# A nanobody against the ParE protein of Verrucomicrobiaceae

The starting design is a 113-residue nanobody that finds no well-defined position on its target, the plasmid stabilization system protein ParE from Verrucomicrobiaceae. Nothing here is tested at the bench: structures and effects on binding alike are a model's predictions.

Target sequence: MVYHRLVQADLDQAWHYYEDASAGLGDQFFAEFLEMIAAIQRHPQRWGFASRGRRLAQFKRFPYKKMLYRVEAERIKVLVVKHQKRRPSYGDGRY

Starting nanobody: DVQLQASGGGSVQAGGSLRLSCVASQNISRFDIVGWYRQVPGSQRERVALIFGSRAYYAGSVEGRFTISRDNAKNSIYLQMNNLKPEDSAVYYCRADSDGIYWGQGTQVTVSS

Residues are numbered sequentially along each chain, without an antibody scheme. Every edit is made in the binder, and each step is compared with the template, the best design so far.

## The three binding loops

Step 1 combines Asp32→Trp in CDR1, Phe52→Leu in CDR2 and Ile101→Val in CDR3, and the result is far superior by the score. The binder now has a defined position. Its Trp32 lies against the target's Tyr3, Gln8 and Leu11, its Leu52 meets target Phe30, and its Val101 grazes target Ala38 and Gln41. A broad indole plausibly suits this largely nonpolar patch better than a carboxylate, although no edit can be credited alone. All three enter the template.

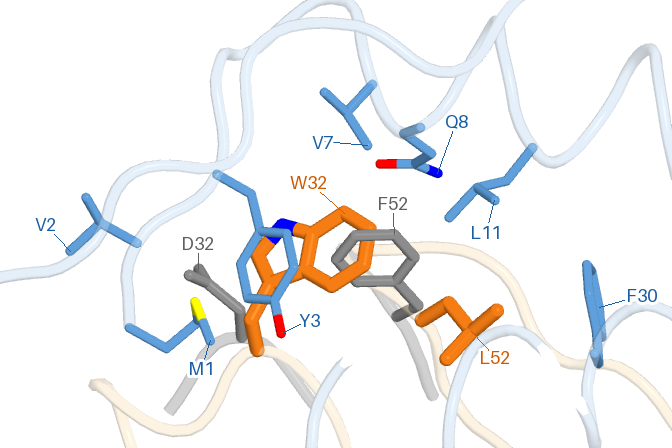
Phe52→Leu and Asp32→Trp, with old side chains in gray, new ones in orange and target residues, including Tyr3, Gln8, Leu11 and Phe30, in blue. Here and below, any dashes link polar atoms that lie close in one sampled model; the text follows the consensus of the predictions, so the two can differ.

## CDR2, CDR1 and the target surface around Gln8 and Asp12

Step 2 makes Arg55→Leu, Tyr57→Leu and Tyr58→Asn in CDR2 and is far inferior by the score. In the template, Arg55 rests on target Gln8 and forms a salt bridge with target Asp12. Binder Tyr57 hydrogen-bonds to the same aspartate while leaning on target Trp15 and Phe30, and binder Tyr58 only brushes target Asp27. Leucines can supply neither bond to the aspartate, which may be why the variant has no reliable placement.

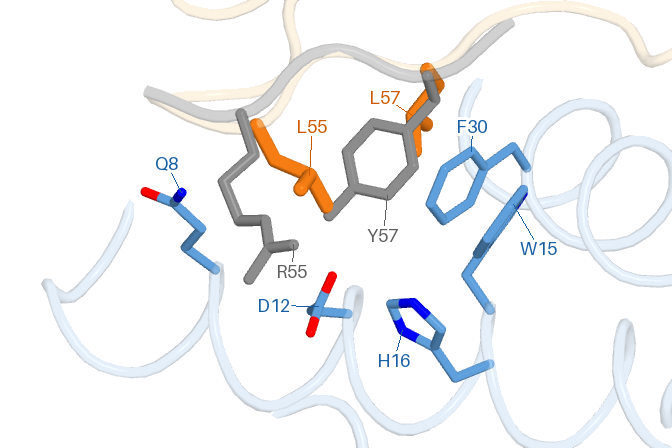
Tyr57→Leu and Arg55→Leu, overlaid on the template's pose near target Asp12, Trp15 and Phe30.

Step 3, with Leu50→Trp, Arg55→Gln and Tyr58→Lys, is also far inferior. Binder Leu50 normally sits against target Leu34, where tryptophan may be too bulky, and a neutral glutamine at 55 cannot keep the salt bridge. The variant does not dock convincingly, so these possibilities remain unresolved.

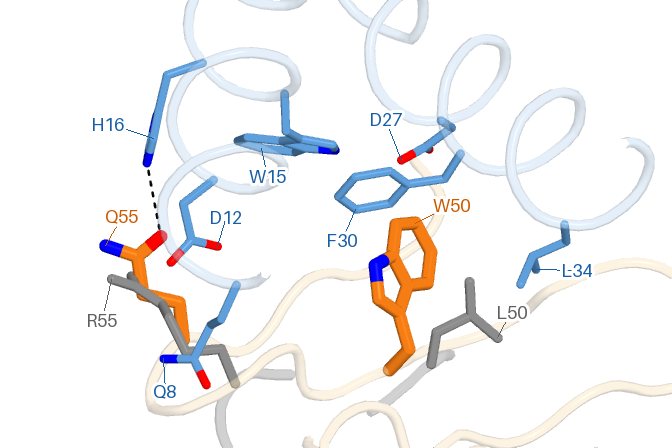
Arg55→Gln and Leu50→Trp beside target Gln8, Asp12, Phe30 and Leu34.

Step 4 brings Trp32→Asn, Val34→Met and Ser54→Asp, and by the score it is far inferior. No clear binding position survives. In the template, Ser54 hydrogen-bonds to target Gln8 through both backbone and side chain, while Val34 has no lasting target contact. A small, polar asparagine probably cannot replace Trp32 over target Tyr3 and Leu11, though the other edits may contribute.

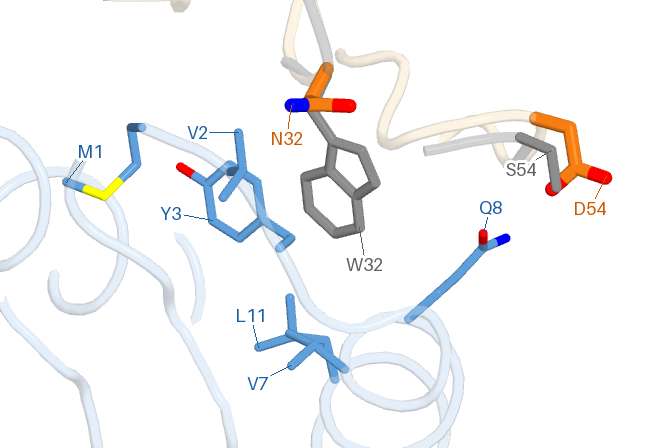
Trp32→Asn and Ser54→Asp, overlaid on the template's pose near target Tyr3, Gln8 and Leu11.

Step 5 joins Arg55→Ala and Tyr58→Lys with Arg95→Val in CDR3, giving a design inferior by the score. Binder Ala55 still touches target Gln8 but loses the salt bridge, and Val95 gives up the arginine's contact with target Leu34. Binder Lys58 skims target Trp15. New contacts appear, from binder Trp32 to target Val7 and from binder Asp97 to target Tyr3, but apparently do not make up for the two arginines.

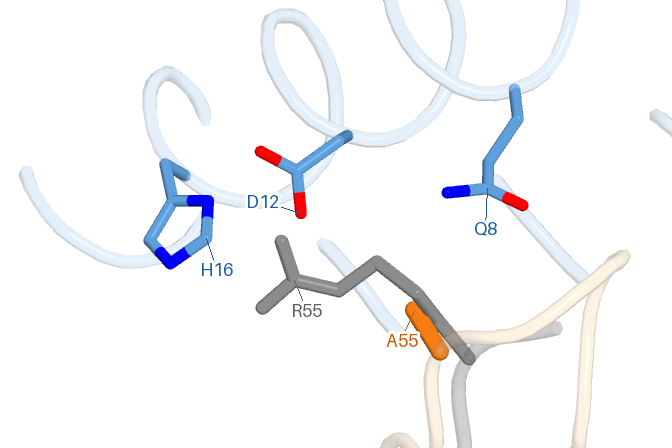
Arg55→Ala with target Gln8, Asp12 and His16.

Step 6 is the single CDR1 edit Val34→Leu, which is superior by the score. Neither side chain makes a lasting contact with the target, so the contacts do not explain the gain. Leucine might fill space within the nanobody and steady the loop. It joins the template.

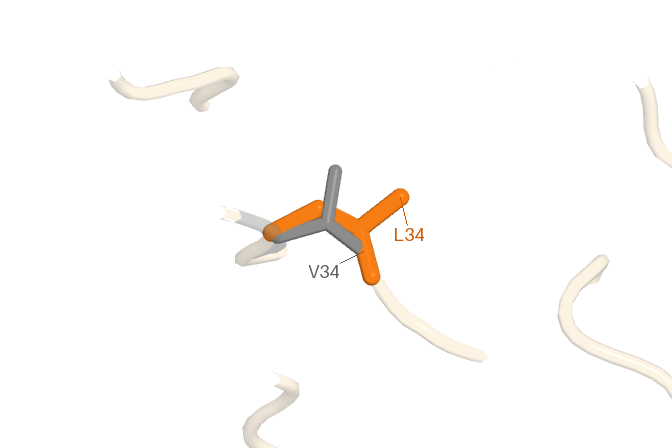
Val34→Leu in the binder, with no target residue close enough to draw.

In step 7, Leu52→Lys, Tyr57→Arg and Tyr58→Arg produce a far inferior design. It lacks a dependable position on the target. The template's Leu52 and Tyr57 both cover target Phe30, and flexible, charged side chains are probably poor substitutes against that ring. Three added positive charges near binder Arg55 may also disturb the loop.

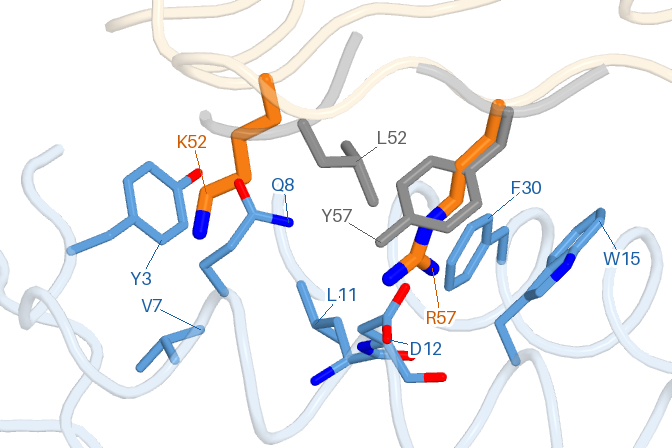
Tyr57→Arg and Leu52→Lys, overlaid on the template's pose near target Leu11, Asp12, Trp15 and Phe30.

Step 8 makes Phe31→Ile, Ser54→Asp and Tyr58→Leu, and the score rates it superior. Binder position 31 stays out of steady contact, position 54 keeps its backbone hydrogen bond to target Gln8, and position 58 still only brushes target Asp27. The binder's framework residue Arg47 loses its packing against that aspartate. None of this explains the gain. It does show that Asp54 can be accommodated, shifting suspicion in step 4 toward the loss of Trp32. All three edits are carried forward.

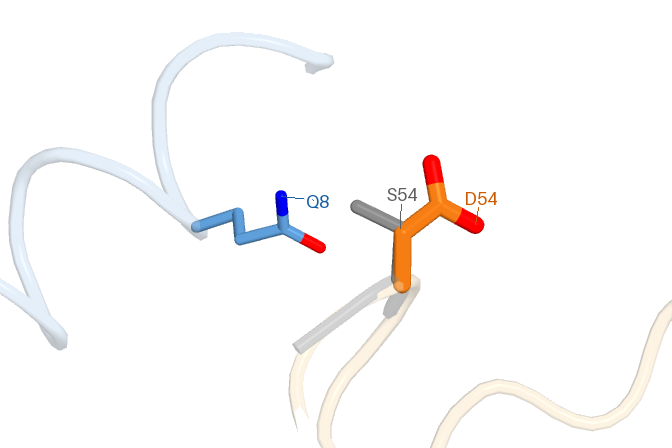
Ser54→Asp next to target Gln8.

## CDR1 and the target surface around Tyr3, Phe30 and Leu34

Step 9, Arg30→Ser, is about level with the template by the score. Neither residue engages the target consistently, which fits a CDR1 position that contributes little to the interface. The template keeps Arg30.

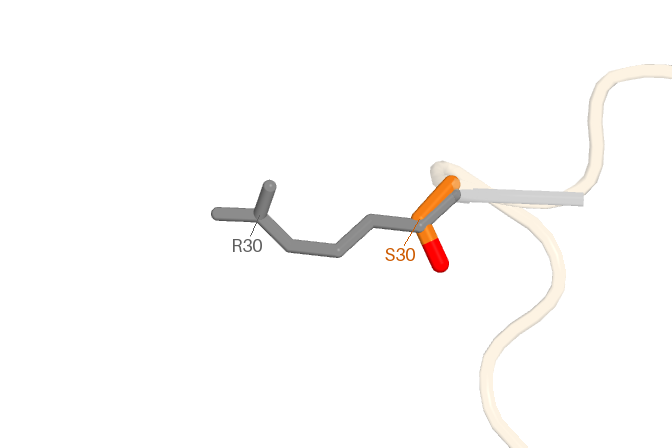
Arg30→Ser in the binder, with no target residue near enough to show.

Step 10 changes only Ile33→Leu and is far inferior by the score. Binder Ile33 fits against target Tyr3 and Leu34, whereas leucine hardly reaches them. The effect spreads: binder Leu50 leaves target Phe30 and Leu34, and binder Arg47 loses its hydrogen bond to the backbone of target Asp27. New contacts with target Val7 and Met1 do not compensate. Because the two side chains are isomers, shape is the likely cause, with isoleucine's branch next to the backbone helping to seat the binder.

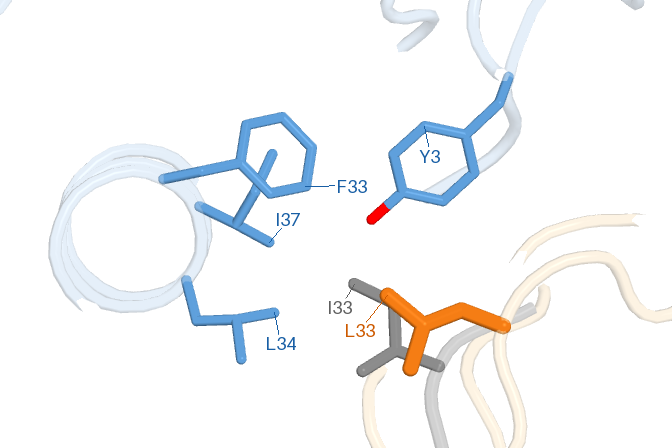
Ile33→Leu among target Tyr3, Phe33, Leu34 and Ile37.

Step 11 combines Ile33→Leu with Tyr57→Met and Asp97→Pro, and again the design is far inferior. This time it cannot be placed with confidence. Beyond the leucine's known cost, methionine lacks the hydroxyl that binder Tyr57 offers target Asp12. Binder Asp97 only grazes target Ile37 and Gln41, but a proline there could reshape CDR3.

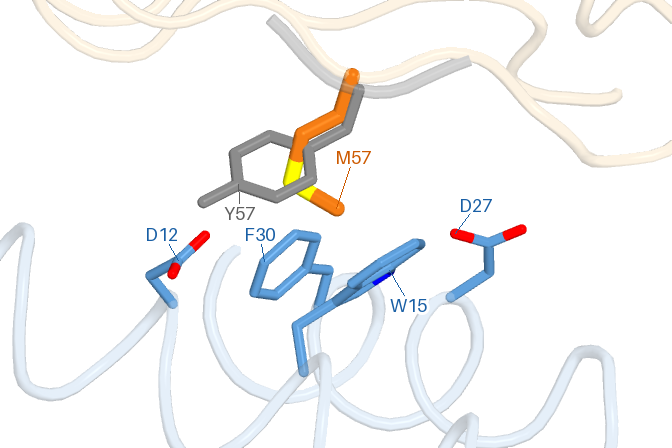
Tyr57→Met, overlaid on the template's pose near target Asp12, Trp15, Asp27 and Phe30.

Leu52→Val, Arg55→Gln and Tyr57→Val make step 12 far inferior by the score. No settled arrangement emerges. The shorter valines probably cover target Phe30 poorly, and target Asp12 is deprived of both its charged partner and the tyrosine hydroxyl.

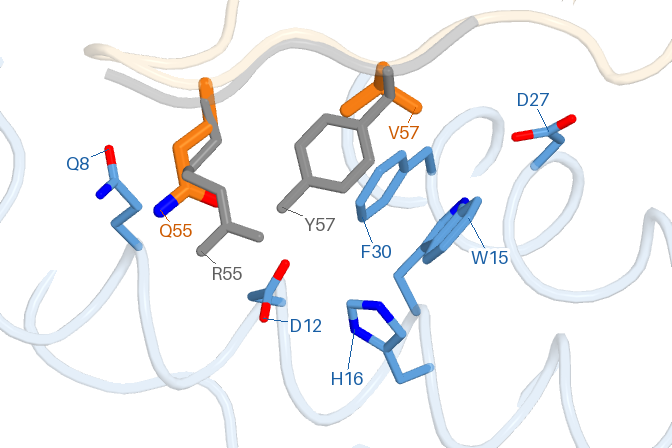
Arg55→Gln and Tyr57→Val, overlaid on the template's pose near target Gln8, Asp12, Trp15 and Phe30.

Step 13 introduces Ile33→Phe, Leu50→Phe and Asp99→Asn, with a far inferior result. Each new ring keeps only part of its predecessor's contacts: binder Phe33 holds target Leu34 but loses Tyr3, and binder Phe50 holds target Phe30 but loses Leu34. Binder position 99 drops its faint contact with target Gln41, while binder Leu52 gains contacts with target Gln8 and Leu11. Larger hydrophobic side chains seem to fit this surface less well, though the edits are not separated.

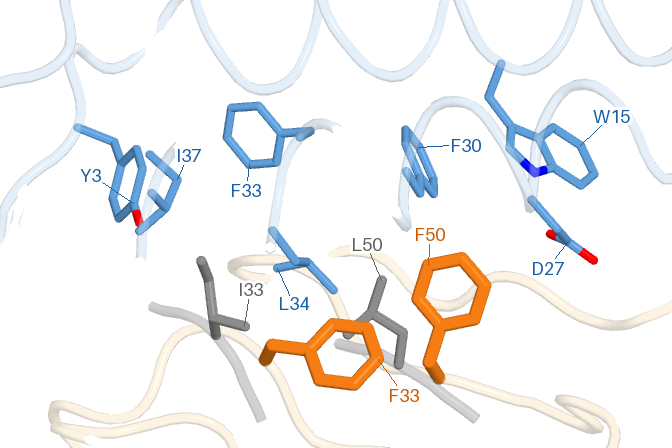
Ile33→Phe and Leu50→Phe facing target Tyr3, Phe30, Leu34 and Ile37.

Step 14 tries Ile33→Met, Leu52→Met and Gly100→Pro, which the score finds far inferior. The binder's position becomes uncertain. Methionine is hydrophobic but unbranched, so it may not reproduce the fit against target Tyr3, Phe30 and Leu34. Proline may also forbid a backbone shape that glycine allows near target Gln41.

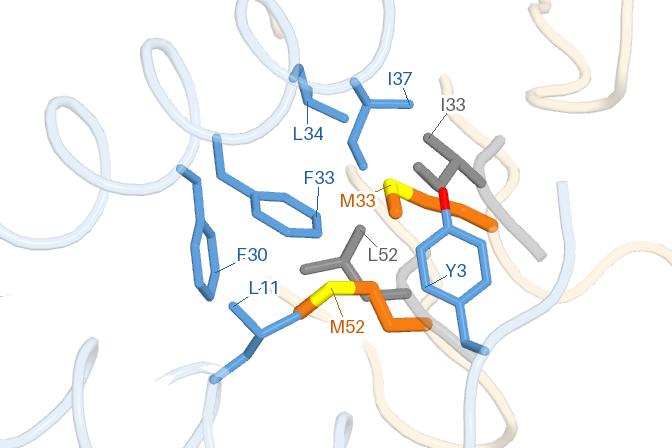
Ile33→Met and Leu52→Met with target Tyr3, Leu11, Phe30 and Leu34.

## CDR2 near target Asp12 and CDR3 near target Gln41

In step 15, Leu52→Ala, Asp99→Gly and Gly100→Tyr are together far inferior by the score. Binder Ala52 makes a backbone hydrogen bond to target Gln8 but no longer covers Phe30. Binder Gly99 gains a backbone hydrogen bond to target Gln41 as binder Ser98 loses one, and Tyr100 merely skims that glutamine. Binder Leu50 also leaves target Leu34, and binder Arg47 trades its hydrogen bond to target Asp27 for simple contact. The new backbone bonds appear to be a poor exchange for nonpolar packing.

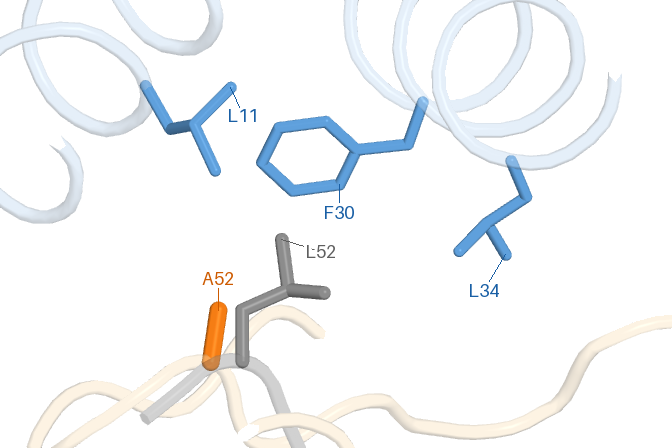
Leu52→Ala beside target Leu11, Phe30 and Leu34.

Step 16 applies Leu50→Ile, Arg55→Tyr and Tyr57→Gly and proves far inferior. No trustworthy docking remains. Glycine leaves no side chain to lay against target Trp15 and Phe30, and tyrosine at 55 has no charge to pair with target Asp12. These likely costs obscure any effect of isoleucine at 50.

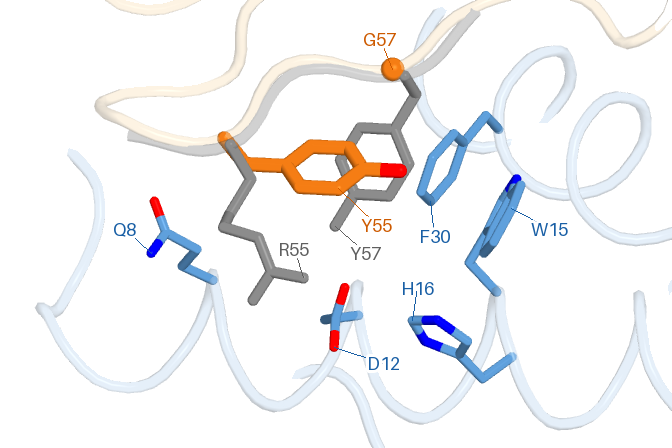
Arg55→Tyr and Tyr57→Gly, overlaid on the template's pose near target Asp12, Trp15 and Phe30.

Step 17 makes Arg55→Lys, Tyr57→Lys and Val101→Gly, and by the score it is far inferior. The variant finds no clear position, even though lysine could in principle pair with target Asp12. Positive charge alone seems insufficient to replace arginine's flat guanidinium group and tyrosine's ring. Removing the valine near target Ala38 and Gln41 may also loosen CDR3.

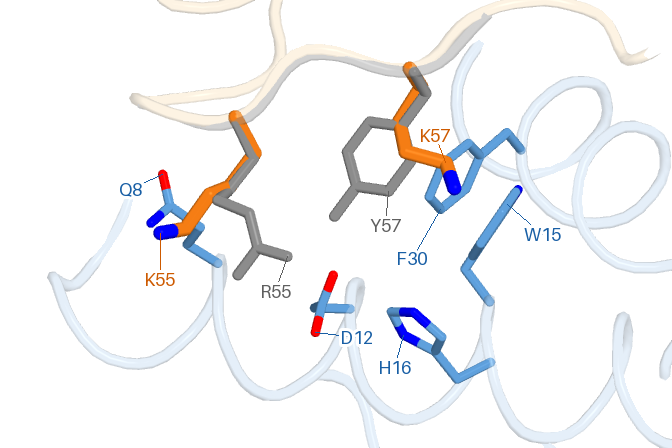
Tyr57→Lys and Arg55→Lys, overlaid on the template's pose near target Gln8, Asp12, Trp15 and Phe30.

## The whole interface

The best design is the template from step 8, far superior to the start by the score and with a confidently predicted interface. It carries Phe31→Ile, Asp32→Trp, Val34→Leu, Phe52→Leu, Ser54→Asp, Tyr58→Leu and Ile101→Val.

Final sequence: DVQLQASGGGSVQAGGSLRLSCVASQNISRIWILGWYRQVPGSQRERVALILGDRAYLAGSVEGRFTISRDNAKNSIYLQMNNLKPEDSAVYYCRADSDGVYWGQGTQVTVSS

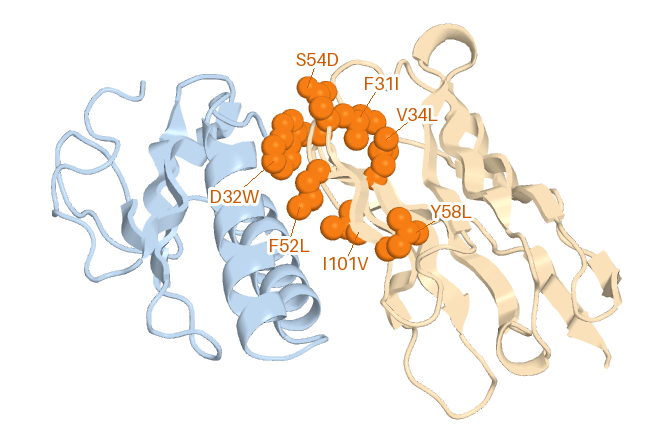
The final complex, with the target in pale blue, the binder in pale orange and side chains that differ from the start as orange spheres.

The predictions favor closely fitted nonpolar side chains over this mostly helical site. In the binder, that means a large aromatic at 32 over target Tyr3, Gln8 and Leu11, isoleucine at 33 against target Tyr3 and Leu34, and leucines at 50 and 52 on target Phe30. They also favor binder Arg55 and Tyr57 sharing target Asp12, with the tyrosine ring against target Trp15 and Phe30. Binder Arg95 adds packing on target Leu34, while binder Arg47, Asp54 and Ser98 make hydrogen bonds involving backbone atoms with target Asp27, Gln8 and Gln41, respectively.

The predictions disfavor removing the partners of target Asp12, or shrinking, enlarging or charging the nonpolar contact residues. Most of that evidence comes from combined edits, but at binder position 33 a change of branching alone is costly. Room for variation appears at binder positions 30, 31, 34, 54 and 58, whose side chains have little contact with the target in the final design.